Target: General transcription factor IIH subunit 5, Bilateria: MVNVLKGVLIECDPAMKQFLLYLDEANALGKKFIIQDIDDTHVFVIAELVNVLQERVGELMDQNAFSLTQK
Starting binder, a nanobody numbered sequentially from its first residue: EVQLVESGGGLVQTGDSLRLSCAASGSISSEALMAWFRQAPGKQRELVARVKAGRPDYYADFAKVRFTISRDTAKQTVYLQMSSLRPEDTAVYYCAVFDGETGYWGQGTQVTVSS

Computed backbone of the complex, before any changes:
Amino acid sequence: MVNVLKGVLIECDPAMKQFLLYLDEANALGKKFIIQDIDDTHVFVIAELVNVLQERVGELMDQNAFSLTQK
Amino acid sequence: EVQLVESGGGLVQTGDSLRLSCAASGSISSEALMAWFRQAPGKQRELVARVKAGRPDYYADFAKVRFTISRDTAKQTVYLQMSSLRPEDTAVYYCAVFDGETGYWGQGTQVTVSS
């Protein structure tokens, strides 16, 4: 028997990974979104918040020109 | 549908080696992330190692010297070679596969290391 989870695998650099962990710990998006913390460059997140994460990180990254989204 | 078949766990003595295997039946992408996690009683589940095509293999600090992860892509199988086992390695070891928008977890295999 296998447990199946739906979400999105995100690949990002370690600095962005730490920022995502901070957002999740601080409940900054209003709910927990990390399903599984994997390694310093990968995290599996709930799909419904991917667009919100892209927007939130994009607002901050207008100062830094960086991409969040990974399939 | 995807099924994960784990094997290789057991009771061993300090200093022994074990090789864990996890075979995925069904279709997964060659780009899937395949990983081993472990969970000791009363502790949080933690990454041991993972493989992903096009990326270097990644190991938790405790595993870097003593454990080796590998993948046979044709068989859709991930292995964990564990050497110089210690009592603190005692845990349930879980295979995980993250394939696009789906994550799969195996049922786990018990590894017990006695002194």

Every structure and every effect on binding described here came from a prediction model; they are plausible guesses, and none was measured.

## Trial 1: Y58F

The mutation was Y58F, in CDR2 of the binder. In the starting design, Y58 lay against two acidic target residues, D39 and D40, with no hydrogen bond modelled from its hydroxyl. The change was computed to be neutral, so the starting design stayed the incumbent. F58 rested on the same two residues. The two side chains differ only by that hydroxyl, which probably contributed little here.

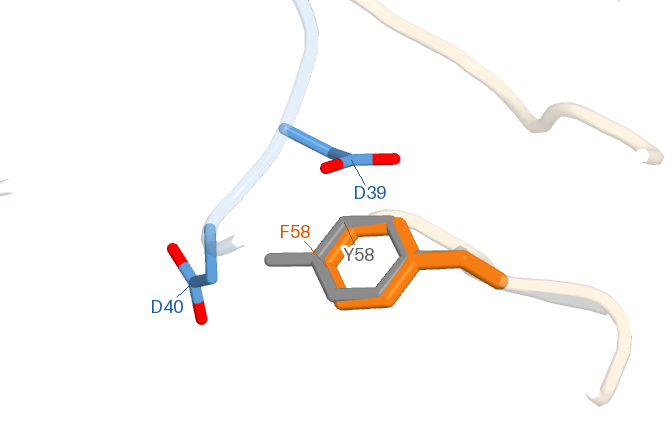
Close-up of Y58F, with the old side chain in gray, the new one in orange and target residues D39 and D40 in blue. The close-ups each come from a single predicted structure, whose polar contacts are dashed; the discussion ignores those that don't recur across predictions.

## Trial 2: Y104R

This mutation moved to CDR3, where the binder's Y104 covered target residues V2 and V4 near the start of the target chain. Y104R came out level with the incumbent in silico, and the incumbent was kept. R104 still touched V4 but no longer V2. Contacts from the binder's L4 to V2, T102 to K6 and Q107 to M1 also disappeared from the model. The long, partly greasy arginine chain may have been enough to keep V4 covered, and the other lost contacts apparently mattered little.

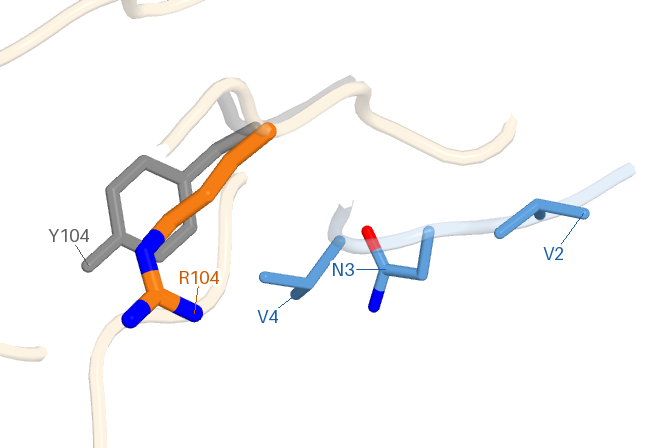
Close-up of Y104R beside target residues V2, N3 and V4.

## Trial 3: Y104T

The same tyrosine, still touching V2 and V4 in the incumbent, was mutated to a much smaller residue, Y104T. Again no real difference was predicted, and the incumbent stood. T104 kept a contact with V4. The binder's L4 lost its contact with V2, and the hydrogen bonds from R45 to Q36 and from T102 to K6 were gone. A large aromatic ring seemed unnecessary at this position, since threonine's small side chain could still meet the valine.

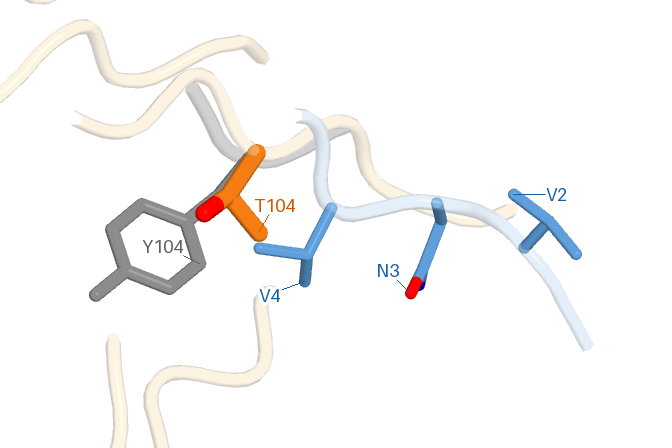
Close-up of Y104T beside target residues V2, N3 and V4.

## Trial 4: L33S and R50N

Two mutations were made together. L33, in CDR1, sat against target residues L9, I38 and H42. R50, in CDR2, lay along D39 and formed a salt bridge with it. The pair L33S and R50N was a poorer predicted binder than the incumbent, so neither was carried forward. S33 had only marginal contact with L9 and I38. N50 made a hydrogen bond to D39 and touched I38, while K52 lost its hydrogen bond to H42. The double mutant had given up both greasy surface and a positive charge facing an acid, a plausible reason for the loss, but this trial could not say which mutation cost more.

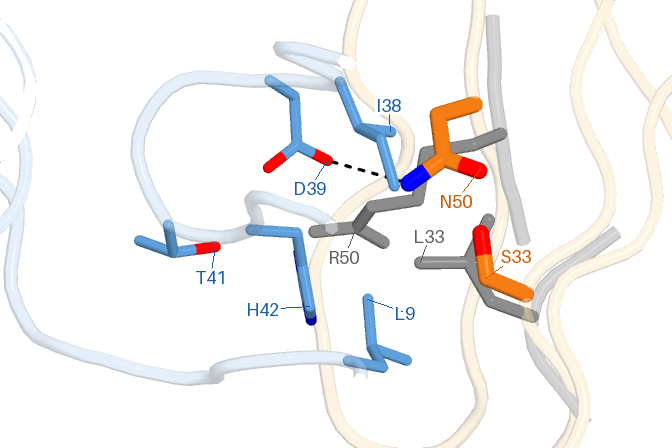
Close-up of L33S and R50N beside target residues L9, I38, D39, T41 and H42.

## Trial 5: Y58S

Position 58 came up again, this time as Y58S, replacing the ring that leaned on D39 and D40 with a tiny polar side chain. The prediction was a tie, and Y58 remained in the incumbent. S58 made only slight contact with D39, and Q107 no longer touched M1. Taken with Y58F, this suggested that the tyrosine's contacts with the two acids added little to predicted binding.

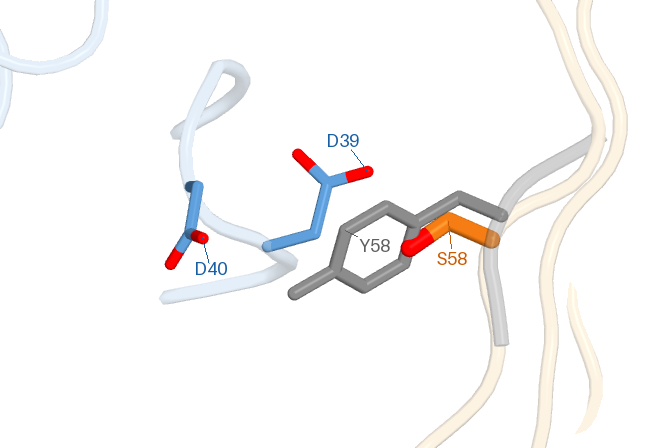
Close-up of Y58S beside target residues D39 and D40.

## Trial 6: L33F

Here L33 alone was mutated, to a larger hydrophobic residue. The leucine's neighbors were, as before, L9, I38 and H42 of the target. L33F underperformed the incumbent in silico and was dropped. F33 touched all three of the same residues, yet contacts nearby thinned out: R50 against D39, K52 against H42, and F98 against L9. The bulkier ring had probably crowded its neighbors, so extra hydrophobic size brought no benefit.

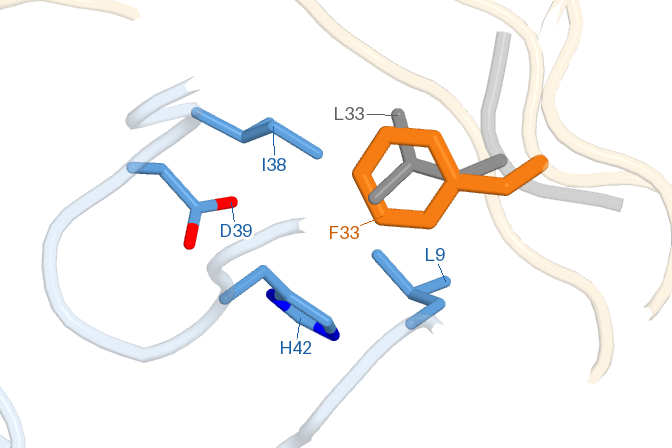
Close-up of L33F beside target residues L9, I38, D39 and H42.

## Trial 7: F98Y

F98, in CDR3, was buried against four target residues: L9, Q36, I38 and F44. The mutation F98Y added a hydroxyl to its ring. No meaningful change in binding was predicted, and F98 stayed in the incumbent. Y98 met the same four residues. Keeping the aromatic ring was probably what mattered, with the added hydroxyl neither helping nor hurting noticeably.

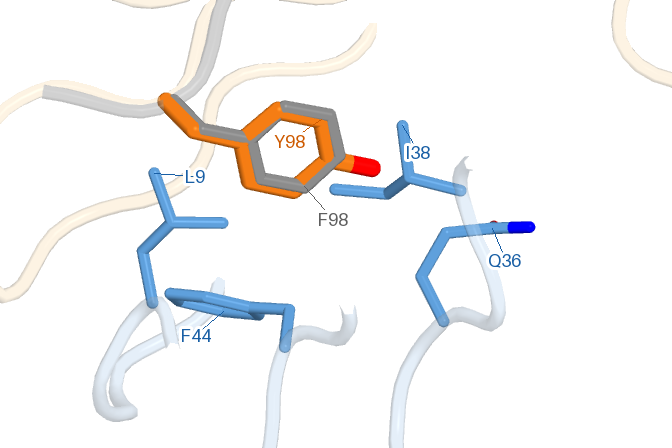
Close-up of F98Y beside target residues L9, Q36, I38 and F44.

## Trial 8: F98L

The next mutation at this position, F98L, kept the hydrophobic character but removed the ring that touched L9, Q36, I38 and F44. It was computed to be unfavorable, and the incumbent kept its phenylalanine. L98 still reached L9, I38 and F44 but lost Q36. Leucine is smaller and not aromatic, so it likely filled this part of the interface less completely than phenylalanine or tyrosine.

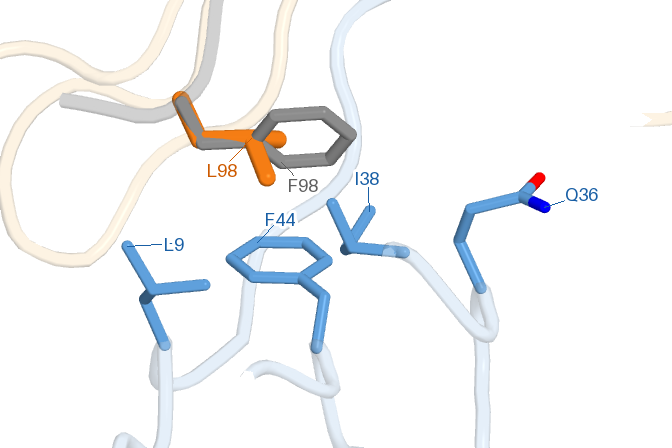
Close-up of F98L beside target residues L9, Q36, I38 and F44.

## Trial 9: K52R and E101F

Two mutations were again combined. K52, in CDR2, formed a salt bridge with the target's E11 and both touched and hydrogen-bonded H42. E101, in CDR3, was joined to G7 through a backbone-to-backbone hydrogen bond, with no side-chain contact modelled. Together, K52R and E101F outperformed the incumbent in silico, and both were carried forward. R52 reproduced the lysine's contacts. F101 kept the backbone bond to G7 and added a side-chain contact with V8, while the neighboring G100 gained a backbone hydrogen bond with L9. The new greasy contact with V8 offers a likely reason, but the two mutations were never tested separately, so neither can claim the credit.

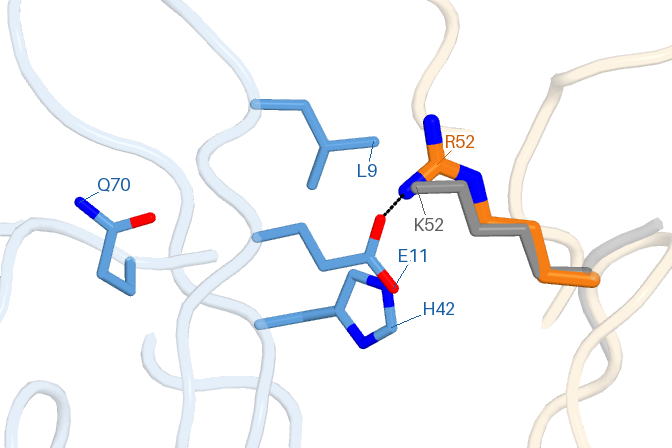
Close-up of K52R beside target residues L9, E11, H42 and Q70.

## Trial 10: R50H

In the new incumbent, R50 still lay along D39 and held its salt bridge. The single mutation R50H was tried there. A large predicted loss followed, and R50 was retained. H50 made a hydrogen bond to D39, but the salt bridge was gone. Nearby, L33 shifted its contact from I38 to L9, L47 let go of D39, and R52 no longer rested against H42. Histidine is shorter than arginine and usually mostly uncharged, so it was probably a weak substitute opposite an acid.

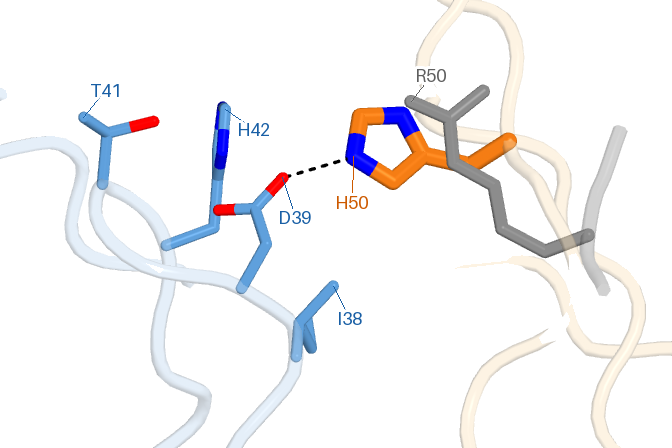
Close-up of R50H beside target residues I38, D39, T41 and H42.

## Trial 11: G103L

G103, in CDR3, had no side chain to offer; its contribution was a backbone-to-backbone hydrogen bond with the target's L5. The mutation G103L gave a better predicted binder and became part of the incumbent. L103 preserved the backbone bond and laid a new side chain against L5 and F44. Some framework contacts were lost: F37 with I38, R45 with Q36, and L47 with D39. The added hydrophobic contact presumably outweighed them, and as a single mutation, G103L earned this gain alone.

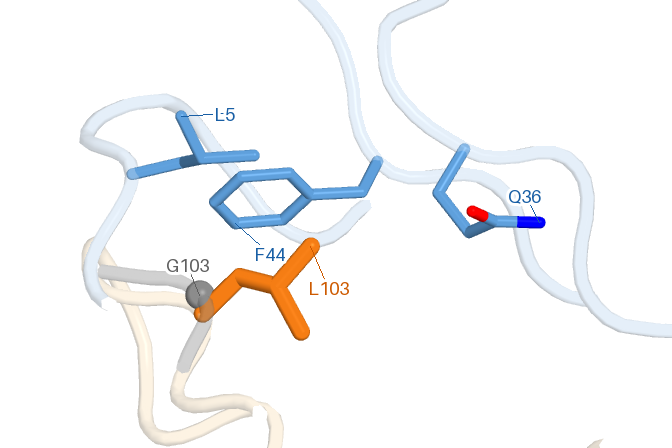
Close-up of G103L beside target residues L5, Q36 and F44.

## Trial 12: Y104D

By now Y104 touched only V4. The mutation Y104D put a short, negatively charged side chain there. It was a poorer predicted binder than the incumbent, and the tyrosine stayed. D104 had no lasting contact with the target, and T102 lost its hydrogen bond to K6. That bond had also vanished with R104 and T104 at no predicted cost, so it was unlikely to be the whole story. A small charged group beside a valine is a poor match, whereas arginine and threonine had both kept touching V4.

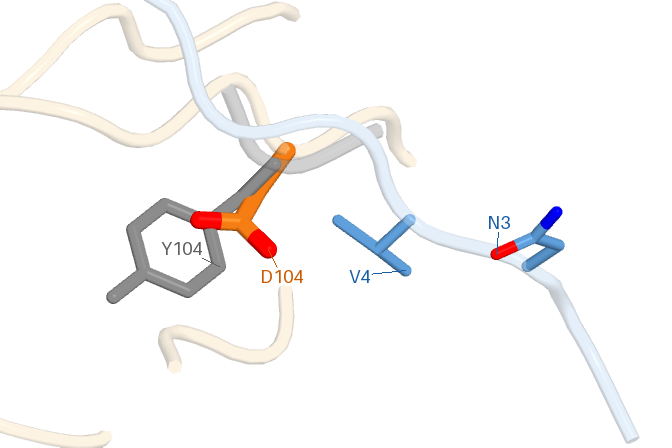
Close-up of Y104D beside target residues N3 and V4.

## Trial 13: Y58D

Y58, still resting against D39 and D40, was mutated to an acid: Y58D. The computed result was a steep loss, and the incumbent was unchanged. D58 had no stable contact with the target, and the whole binder was modelled in a different position. Placing a negative charge near two others would be expected to cause repulsion. Serine had been tolerated here, so the charge, rather than the missing ring, was the likelier problem.

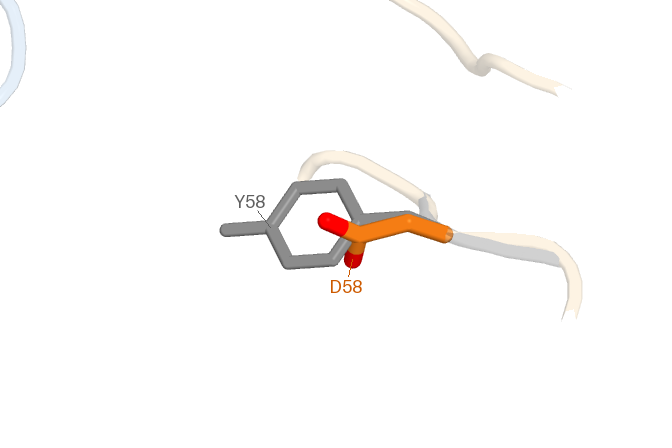
Close-up of Y58D, with the old binder laid onto the new pose; no target residue is close enough to be drawn.

## Trial 14: L33N and R55H

This pair joined L33N in CDR1 with R55H in CDR2. In the incumbent, L33 touched I38 and H42, and R55 formed a salt bridge with E11. The combination was predicted to be far worse, and both original residues stayed. The model could not place this variant reliably on the target, so its contacts cannot be read. Putting a polar group in a greasy spot and weakening a positive charge opposite E11 could each have hurt, and the trial did not separate them.

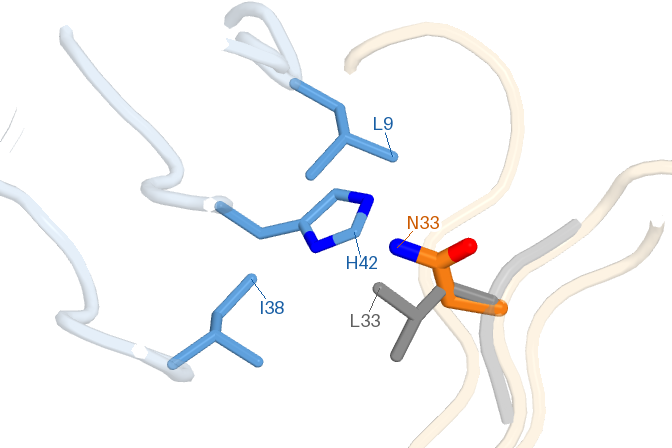
Close-up of L33N, with the variant laid onto the earlier design's pose beside target residues L9, I38 and H42.

## Trial 15: F101L

F101, which had entered in trial 9, touched V8 and kept its backbone hydrogen bond with G7. The mutation F101L exchanged one hydrophobic side chain for another. Predicted binding was essentially unchanged, so F101 stayed. L101 kept both contacts. Greasy character appeared to be sufficient here, without any need for a ring.

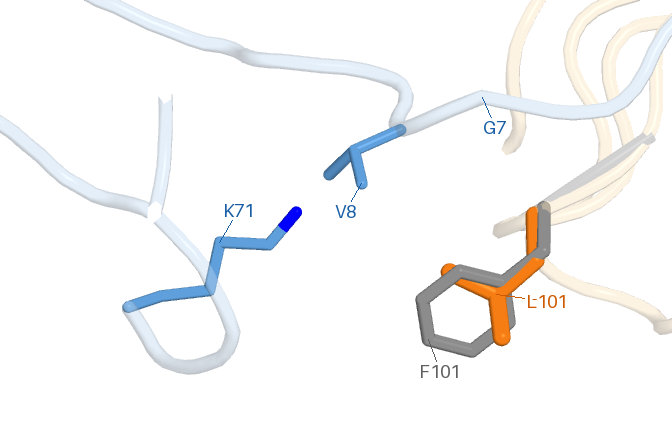
Close-up of F101L beside target residues G7, V8 and K71.

## Trial 16: L33G

With L33 against I38 and H42, the mutation L33G removed the side chain altogether. It was computed to be strongly unfavorable, and the leucine was kept. Once more the model gave no trustworthy placement, leaving no contacts to compare. Losing the hydrophobic side chain is the simplest explanation, though added backbone flexibility from glycine could also have played a part.

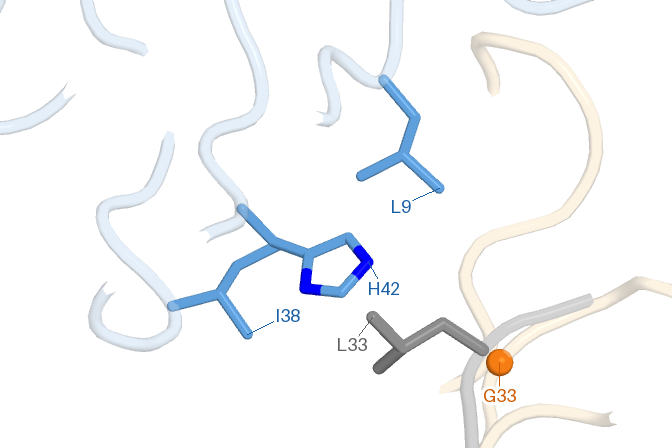
Close-up of L33G, with the variant laid onto the earlier design's pose beside target residues L9, I38 and H42.

## Trial 17: L33I

The same leucine, in contact with I38 and H42, was mutated to its isomer in L33I. The two were predicted to bind about equally well, and the incumbent held. I33 touched L9 and H42 instead of I38 and H42. An aliphatic side chain of this size seemed to suit the site, whichever of its greasy neighbors it met.

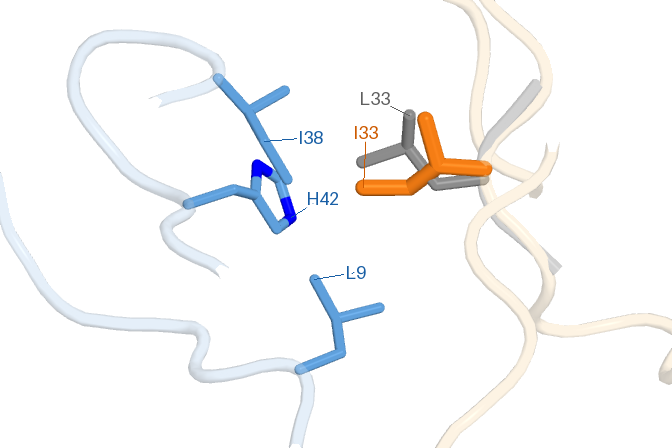
Close-up of L33I beside target residues L9, I38 and H42.

## The final design

The best design overall was the incumbent from trial 11, carrying K52R, E101F and G103L. It was predicted to be a far better binder than the start, although its modelled interface was only moderately certain.

Final sequence: EVQLVESGGGLVQTGDSLRLSCAASGSISSEALMAWFRQAPGKQRELVARVRAGRPDYYADFAKVRFTISRDTAKQTVYLQMSSLRPEDTAVYYCAVFDGFTLYWGQGTQVTVSS

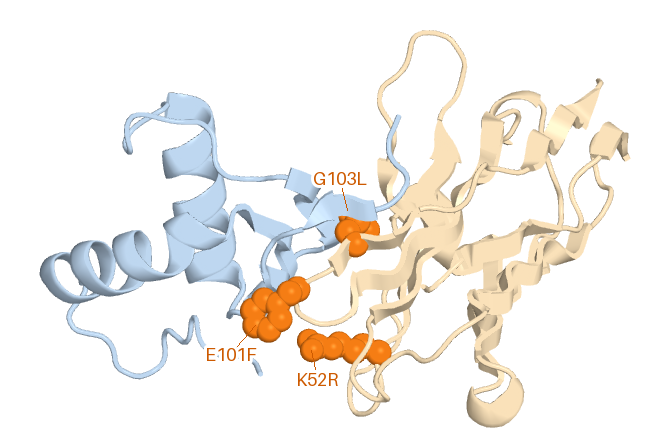
The whole final complex, with the target in pale blue, the binder in pale orange and the side chains that differ from the start shown as orange spheres.

## What this target wants from a binder

The predictions favor a CDR3 that runs along the target's N3 to L9 stretch, held by backbone hydrogen bonds from G100, F101, L103 and W105. Side chains then add to that frame. Leucine at 103, against L5 and F44, has the clearest support. A hydrophobic residue at 101, near V8, also looks favorable, though its arrival coincided with K52R. Position 98 favors an aromatic ring, either phenylalanine or tyrosine, over leucine.

In CDR1, position 33 favors leucine or isoleucine; phenylalanine was predicted to be worse, and glycine much worse. The polar replacements also fared badly, but only alongside a second mutation.

The acids on the target call for positive charge. Arginine at 50, facing D39, is favored over histidine. Arginines at 52 and 55 both pair with E11 in the model, but neither was tested alone. Positions 58 and 104 tolerate varied side chains, yet aspartate was unfavorable at both, and especially so at 58, beside D39 and D40. The main things to avoid are negative charge near those acids, and the loss of the greasy side chain at 33.